The target is a BLUF domain-containing protein from Burkholderiaceae, and the sequence used here may cover just one domain of it.

Target sequence: MVPKPATKYFPEGNYTELDLVTLSYVSDAAEEFGILSLMQMVDKASRRNKALNVTGVLSFDHGRFGQILEGKPKDVEAIWELILKDPRHTNVVSLGMKKINTRRFANWSMRLCGREEIMAADPQIKI

The starting design is a helical minibinder of 63 residues: MLKIKLKAFERQKKFFSPKQQKIIEKFLDKFVEKAKKGASDKEIKKAIKKGNKKLTKLVEKNR

Predicted starting complex, target first:
């Protein structure tokens, strides 16, 4: 019997459409980012994420991105596909998707946070 | 576009200290004035890009 994956990228999670999940990743920036570019990137991500009821935070430090996403599995995965195709970073490493009971960043479709805050929220994020 | 950068700043403002906010506001206000004087979106985008490194250093210096 061949098991059917629950999601394309995270088949072992056995997620349902009613689950709330989180996904974290790290990556290397493909170019230098100044404050204005970073703010604009996060604002665009926030508008996109709002349309999908995805929430989270993004950190940029030492030339590396760290991000935490929260939402329904399909919606988070849709954002993940866009992240994998984004030419603004390389060496994108998933830190895994997992089920959660409550959003930690419910008021933020996406916001900037510092490296200490994001690493405290997910110790696997090393930026 | 300058309008997008202004909106992004307003939404992410809490990430920055009050001193950092003033630095960013003063920088962006220069380009609001350039737009009022008829500068094109392309000219403003180029000028912002040119000044962005100095702005970033000032912001980081004033945590």
């Amino acid at each position: 019997m061949v098991p059917k994956p629950a999601t394309k990228y995270f088949p072992e999670g056995n997620y349902t459409e009613l689950d709330l999940v989180t996904l974290s990743y790290v990556s290397d920036a493909a170019e230098e980012f100044g404050i204005l570019s970073l703010m604009q990137m996060v604002d665009k991500a926030s508008r996109r994420n709002k349309a999908l009821n995805v929430t989270g935070v993004l950190s940029f430090d030492h030339g590396r991105f760290g991000q935490i996403l929260e939402g329904k599995p399909k919606d988070v995965e849709a954002i993940w596909e866009l992240i994998l195709k984004d030419p603004r970073h390389t060496n994108v490493v998933s830190l895994g998707m997992k089920k959660i009971n409550t959003r930690r960043f419910a008021n933020w479709s996406m916001r900037l946070c510092g490296r200490e805050e994001i690493m405290a929220a997910d110790p696997q994020i090393k930026i | 576009m300058l309008k997008i950068k202004l909106k992004a700043f307003e939404r992410q403002k809490k990430f920055f200290s009050p001193k950092q906010q003033k630095i960013i506001e003063k920088f962006l206000d220069k380009f609001v004035e350039k737009a009022k004087k008829g500068a094109s979106d392309k000219e403003i985008k180029k000028a912002i890009k040119k000044g962005n490194k100095k702005l970033t250093k000032l912001v980081e210096k004033n945590r």

The site on the target combines helical residues (I35, L36, S37, M39, Q40, V42, D43, R47) with loop residues (E32, G34, W108, M110 to G114). All structures and outcomes are computed rather than measured, so every effect on binding is a prediction. Each trial makes one or more swaps in the incumbent, the best design so far, and only helpful trials are carried forward.

## Trial 1: A8G

Binder A8, in helix 1, rests against target M39 and D43. The swap is predicted to be harmful. Glycine hardly reaches either residue, and probably costs both packing and helix stability.

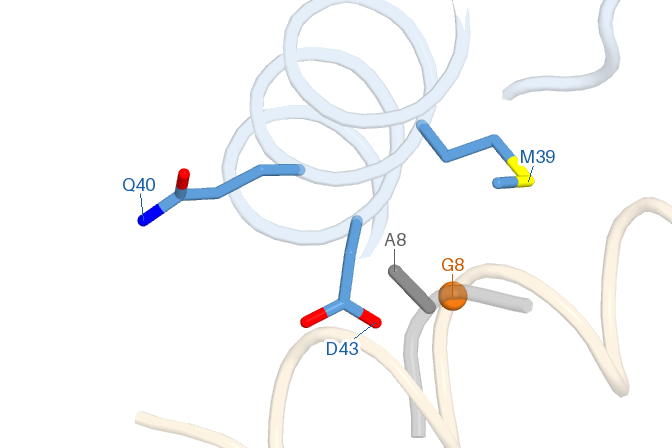
A8G beside target M39, Q40 and D43, with the old side chain gray, the new one orange and target residues blue. Throughout, dashed lines are the polar contacts of just the one model drawn; only those that persist from model to model count as bonds in the text.

## Trial 2: N52V

In helix 3, binder N52 lies against target G34 and L36. Valine is predicted to be very harmful. No reliable binding pose emerges, but a branched, nonpolar side chain may suit the exposed backbone at this helix end poorly.

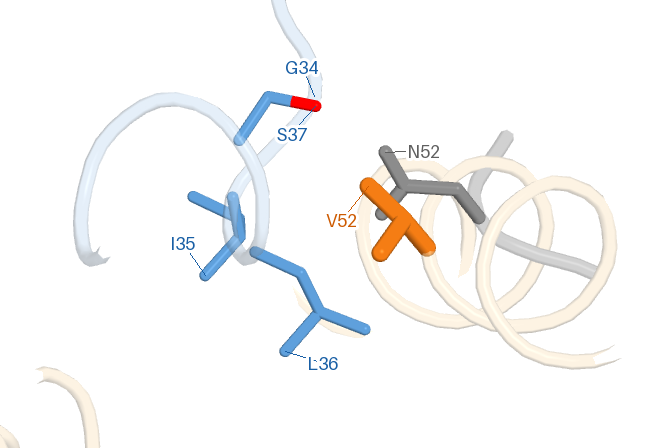
N52V overlaid on the incumbent's pose, with target G34 to S37.

## Trial 3: T56I

Binder T56, in helix 3, touches target G34 and I35 and hydrogen-bonds to the I35 backbone. The prediction is that isoleucine is harmful. Its placement is uncertain, though losing the bonding hydroxyl is a plausible cause.

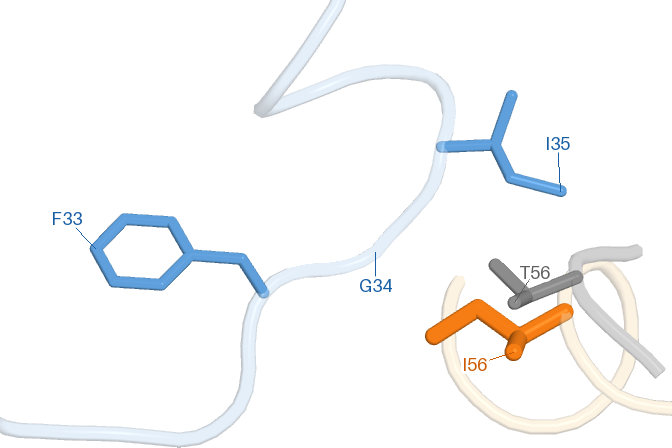
T56I beside target F33, G34 and I35.

## Trial 4: K5L

Binder K5, in helix 1, hydrogen-bonds to target Q40. This swap is predicted to be helpful and joins the incumbent. Leucine packs against target L36 and Q40, while binder N52 gains hydrogen bonds to target S37 and the L36 backbone. Covering nonpolar L36 probably outweighs the lost bond.

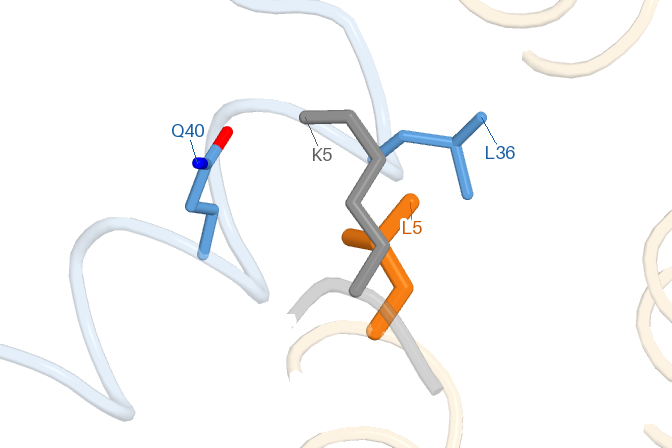
K5L beside target L36 and Q40.

## Trial 5: R11W, F15K, I48W

In the incumbent's helix 1, R11 hydrogen-bonds to target S46 and F15 covers target L112 and C113; I48, in helix 3, grazes target L36. Together the swaps are predicted to be very harmful. Added bulk or lost nonpolar packing could be responsible, but there is no dependable pose to tell.

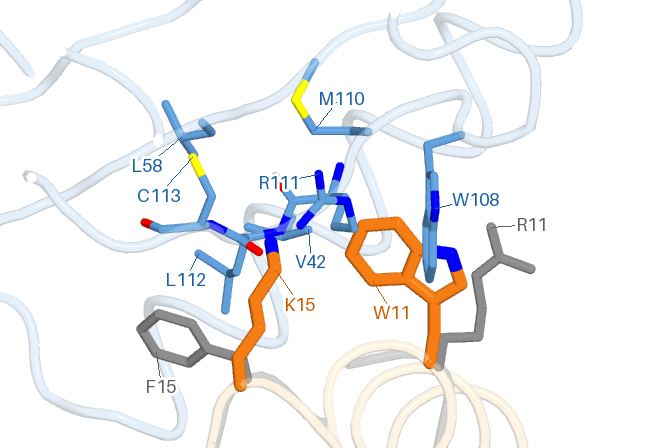
R11W and F15K overlaid on the incumbent's pose, near target V42, W108 and M110 to C113.

## Trial 6: R11P, F16V, N52T

Binder R11 bonds to target S46, loop residue F16 covers target I35 and M39, and N52 bonds to target L36 and S37. This combination is also predicted to be very harmful. The binder cannot be placed reliably. Proline may disrupt helix 1, though no swap is isolated.

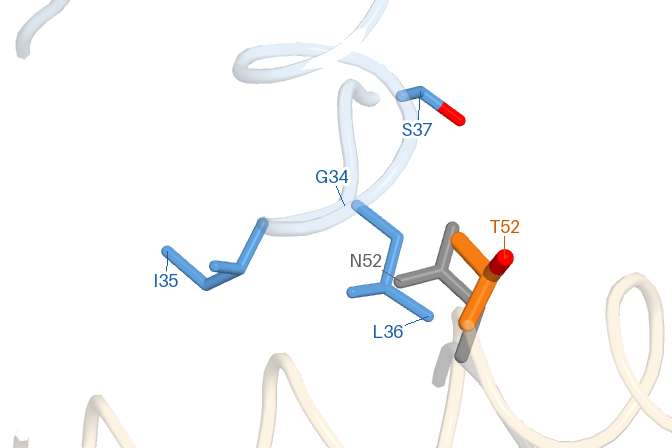
N52T overlaid on the incumbent's pose, with target G34 to S37.

## Trial 7: F9L, F15R, I24L

Binder F9, in helix 1, contacts target M39, and F15 contacts target L112 and C113; I24, in helix 2, skims target I35 and M39. The predicted effect is very harmful. The new residues keep similar partners, so contacts explain little, although binder Q12 and V59 lose packing on target L112 and I35, respectively.

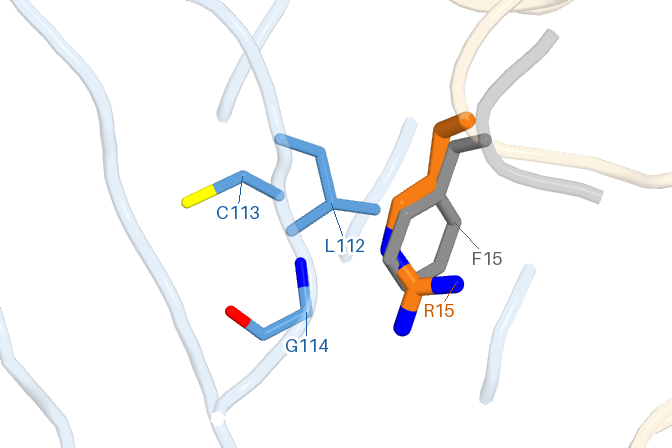
F15R beside target L112, C113 and G114.

## Trial 8: V59F

Binder V59, in helix 3, sits against target I35. Phenylalanine is predicted to be harmless but no real gain, so valine stays. The ring also meets I35, suggesting that extra bulk adds little.

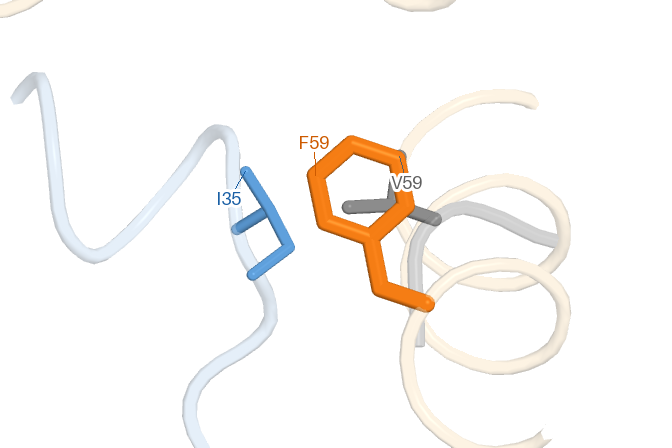
V59F beside target I35.

## Trial 9: Q12I

From helix 1, binder Q12 touches target V42 and L112 and hydrogen-bonds to the M110 and L112 backbone. Replacing it is predicted to be harmful. Isoleucine packs against target M39 and V42, which apparently cannot make up for the lost bonds.

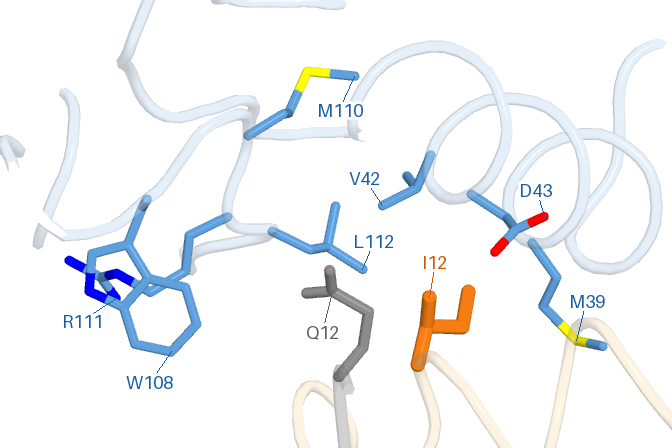
Q12I among target M39, V42 and M110 to L112.

## Trial 10: F9Y, Q12N, N52E

Binder F9 touches target M39, Q12 bonds to target M110 and L112, and N52 bonds to target L36 and S37. The set is predicted to be harmful. Y9 and E52 keep those partners, but the shorter N12 loses the M110 bond, a possible cause.

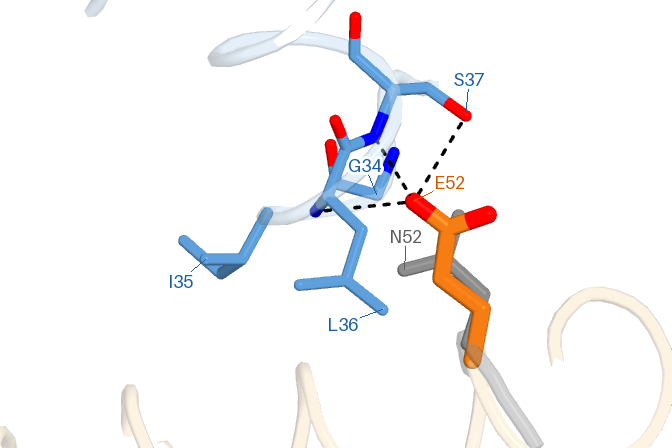
N52E beside target G34 to S37.

## Trial 11: N52D

Binder N52 hydrogen-bonds to target S37 and the L36 backbone. Aspartate is predicted to be helpful and is carried forward. It bonds to the backbone of target I35, L36 and S37 and to the S37 side chain, while binder K53 gains a salt bridge with target E32. The short carboxylate probably caps the start of the target helix, where free backbone NH groups favor negative charge.

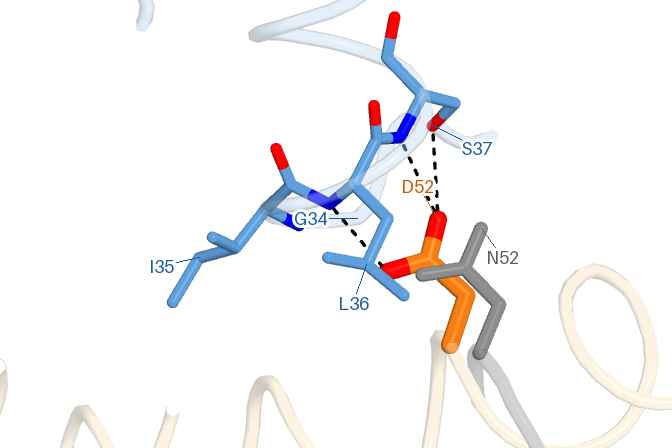
N52D beside target G34 to S37.

## Trial 12: A8L, R11K, I48V

Binder A8 touches target M39 and D43, R11 now forms a salt bridge with D43, and I48 meets target L36. These swaps are predicted to be very harmful. L8 adds contact with target Q40, but the salt bridge disappears, V48 scarcely reaches L36, and binder Q12 loses its bond to target M110. Leucine may displace helix 1, though any of the swaps could contribute.

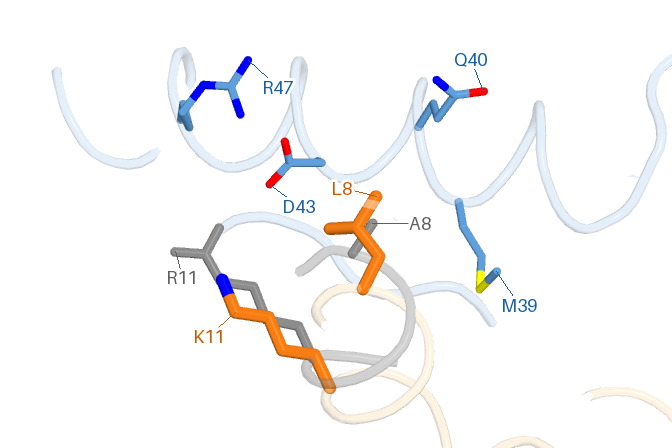
A8L and R11K beside target M39, Q40, D43 and R47.

## Trial 13: Q12N

Binder Q12 bonds to the backbone of target M110 and L112. On its own, asparagine is predicted to be harmful. It keeps only the L112 bond, suggesting that the amide needs glutamine's reach.

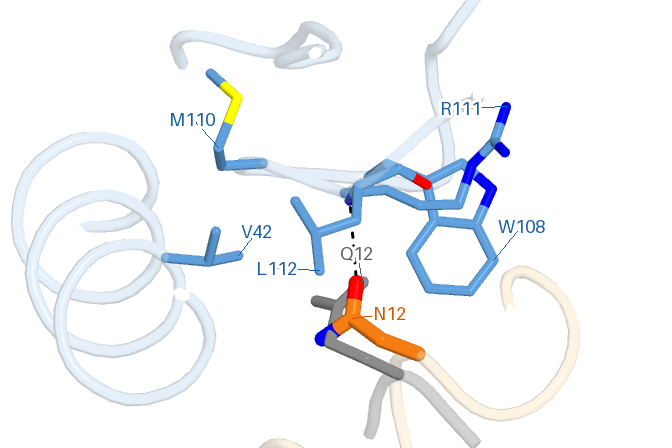
Q12N among target V42, W108 and M110 to L112.

## Trial 14: D52V

Binder D52 hydrogen-bonds along target I35 to S37. A very harmful effect is predicted. Valine retains only packing against target L36, consistent with a need for the polar helix cap.

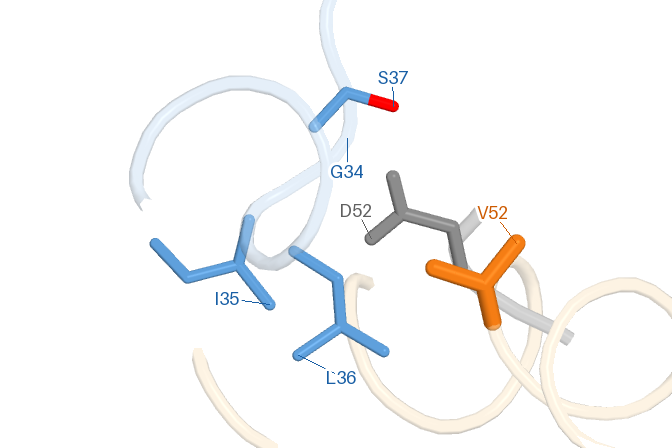
D52V beside target G34 to S37.

## Trial 15: P18K

Binder P18, in helix 2, makes no lasting target contact. The swap is predicted to be harmless, changing little, and is not kept. Lysine also stays clear of the target, which probably explains the result.

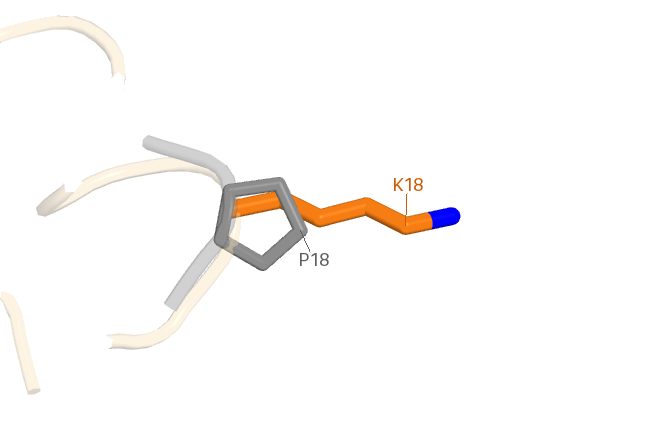
P18K, with no target residue near enough to draw.

## Trial 16: R11N, Q12N, D41E

Binder R11 pairs with target D43, Q12 bonds to target M110 and L112, and D41, in helix 3, has no regular target partner. In combination, the swaps are predicted to be harmful. The salt bridge and M110 bond vanish, while E41 stays off the interface. Since Q12N alone has a similar outcome, the cost of R11N is unclear.

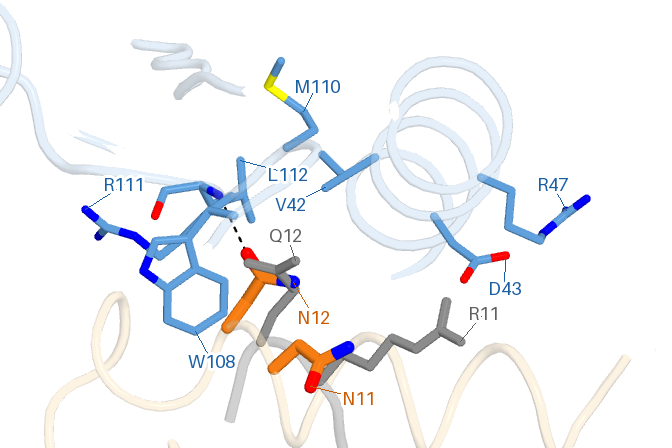
Q12N and R11N near target D43, W108 and M110 to L112.

## Trial 17: F9Y

Binder F9 lies against target M39. Tyrosine is predicted to be harmless, with no clear benefit, and the incumbent stands. The ring still covers M39, and its hydroxyl appears to add little.

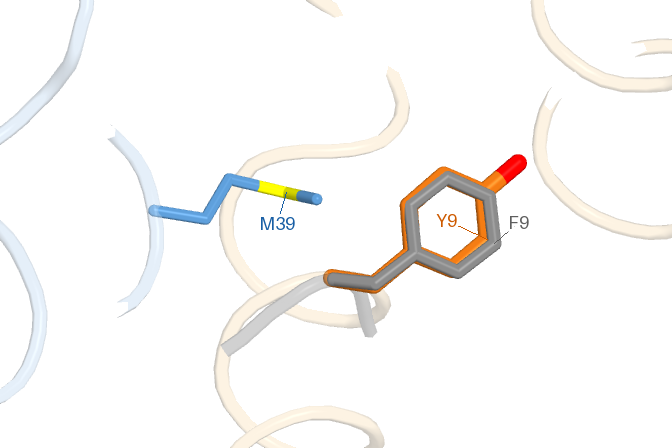
F9Y beside target M39.

## Trial 18: F16I

The binder's loop residue F16 spans target I35 and M39. Shrinking it to isoleucine is predicted to be harmful. I16 only brushes M39, and binder Q12 loses its bond to target M110. This nonpolar patch seems to need a larger side chain.

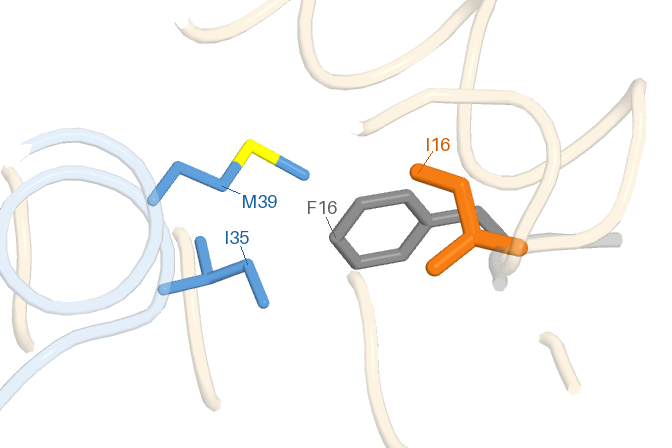
F16I beside target I35 and M39.

## Trial 19: M1S, F9Y, F16W

The binder's N-terminal M1 touches target Q40, F9 touches target M39, and F16 covers target I35 and M39. The combination is predicted to be helpful and becomes the incumbent. S1 leaves the interface, Y9 keeps M39, and W16 reaches target L112 as well as I35 and M39. With F9Y neutral alone, the larger ring is a likely contributor, but its effect is not separated from that of M1S.

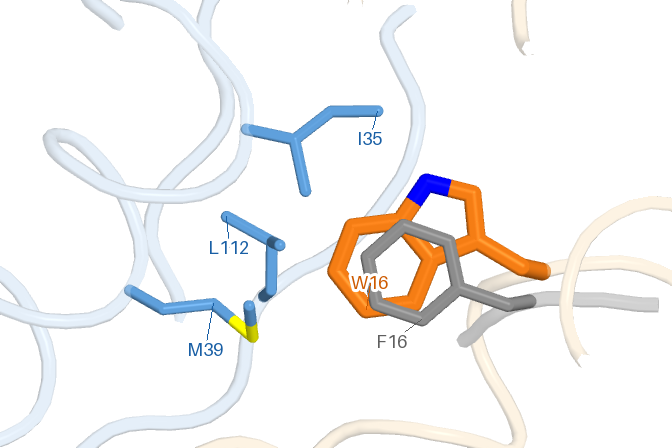
F16W beside target I35, M39 and L112.

## Final design

The best design comes from trial 19 and carries M1S, K5L, F9Y, F16W and N52D. It is predicted to be far better than the start, with a confidently modeled interface.

Final sequence: SLKILLKAYERQKKFWSPKQQKIIEKFLDKFVEKAKKGASDKEIKKAIKKGDKKLTKLVEKNR

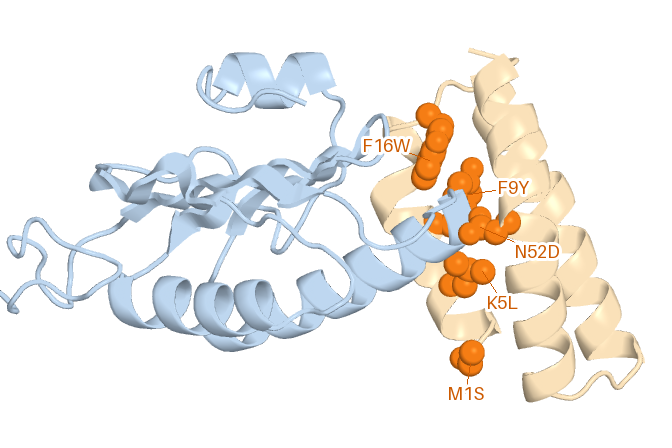
The final complex, with the target pale blue, the binder pale orange and side chains that differ from the start as orange spheres.

## What this target wants

The predictions favor nonpolar cover over target I35, L36, M39 and L112. On the binder, that means leucine at 5, phenylalanine or tyrosine at 9, and a large aromatic at 16. Binder F15 and the salt-bridging R11 also contact the target, but neither is tested alone.

They also favor polar side chains that reach the target's backbone: glutamine at 12 for the M110 to L112 loop, and aspartate at 52 with threonine at 56 for the helix start around I35. Alanine suits position 8, while 18 and 59 tolerate the swaps tried. The predictions argue against nonpolar replacements at 12, 52 or 56, a shorter amide at 12, a smaller aliphatic side chain at 16, and glycine at 8.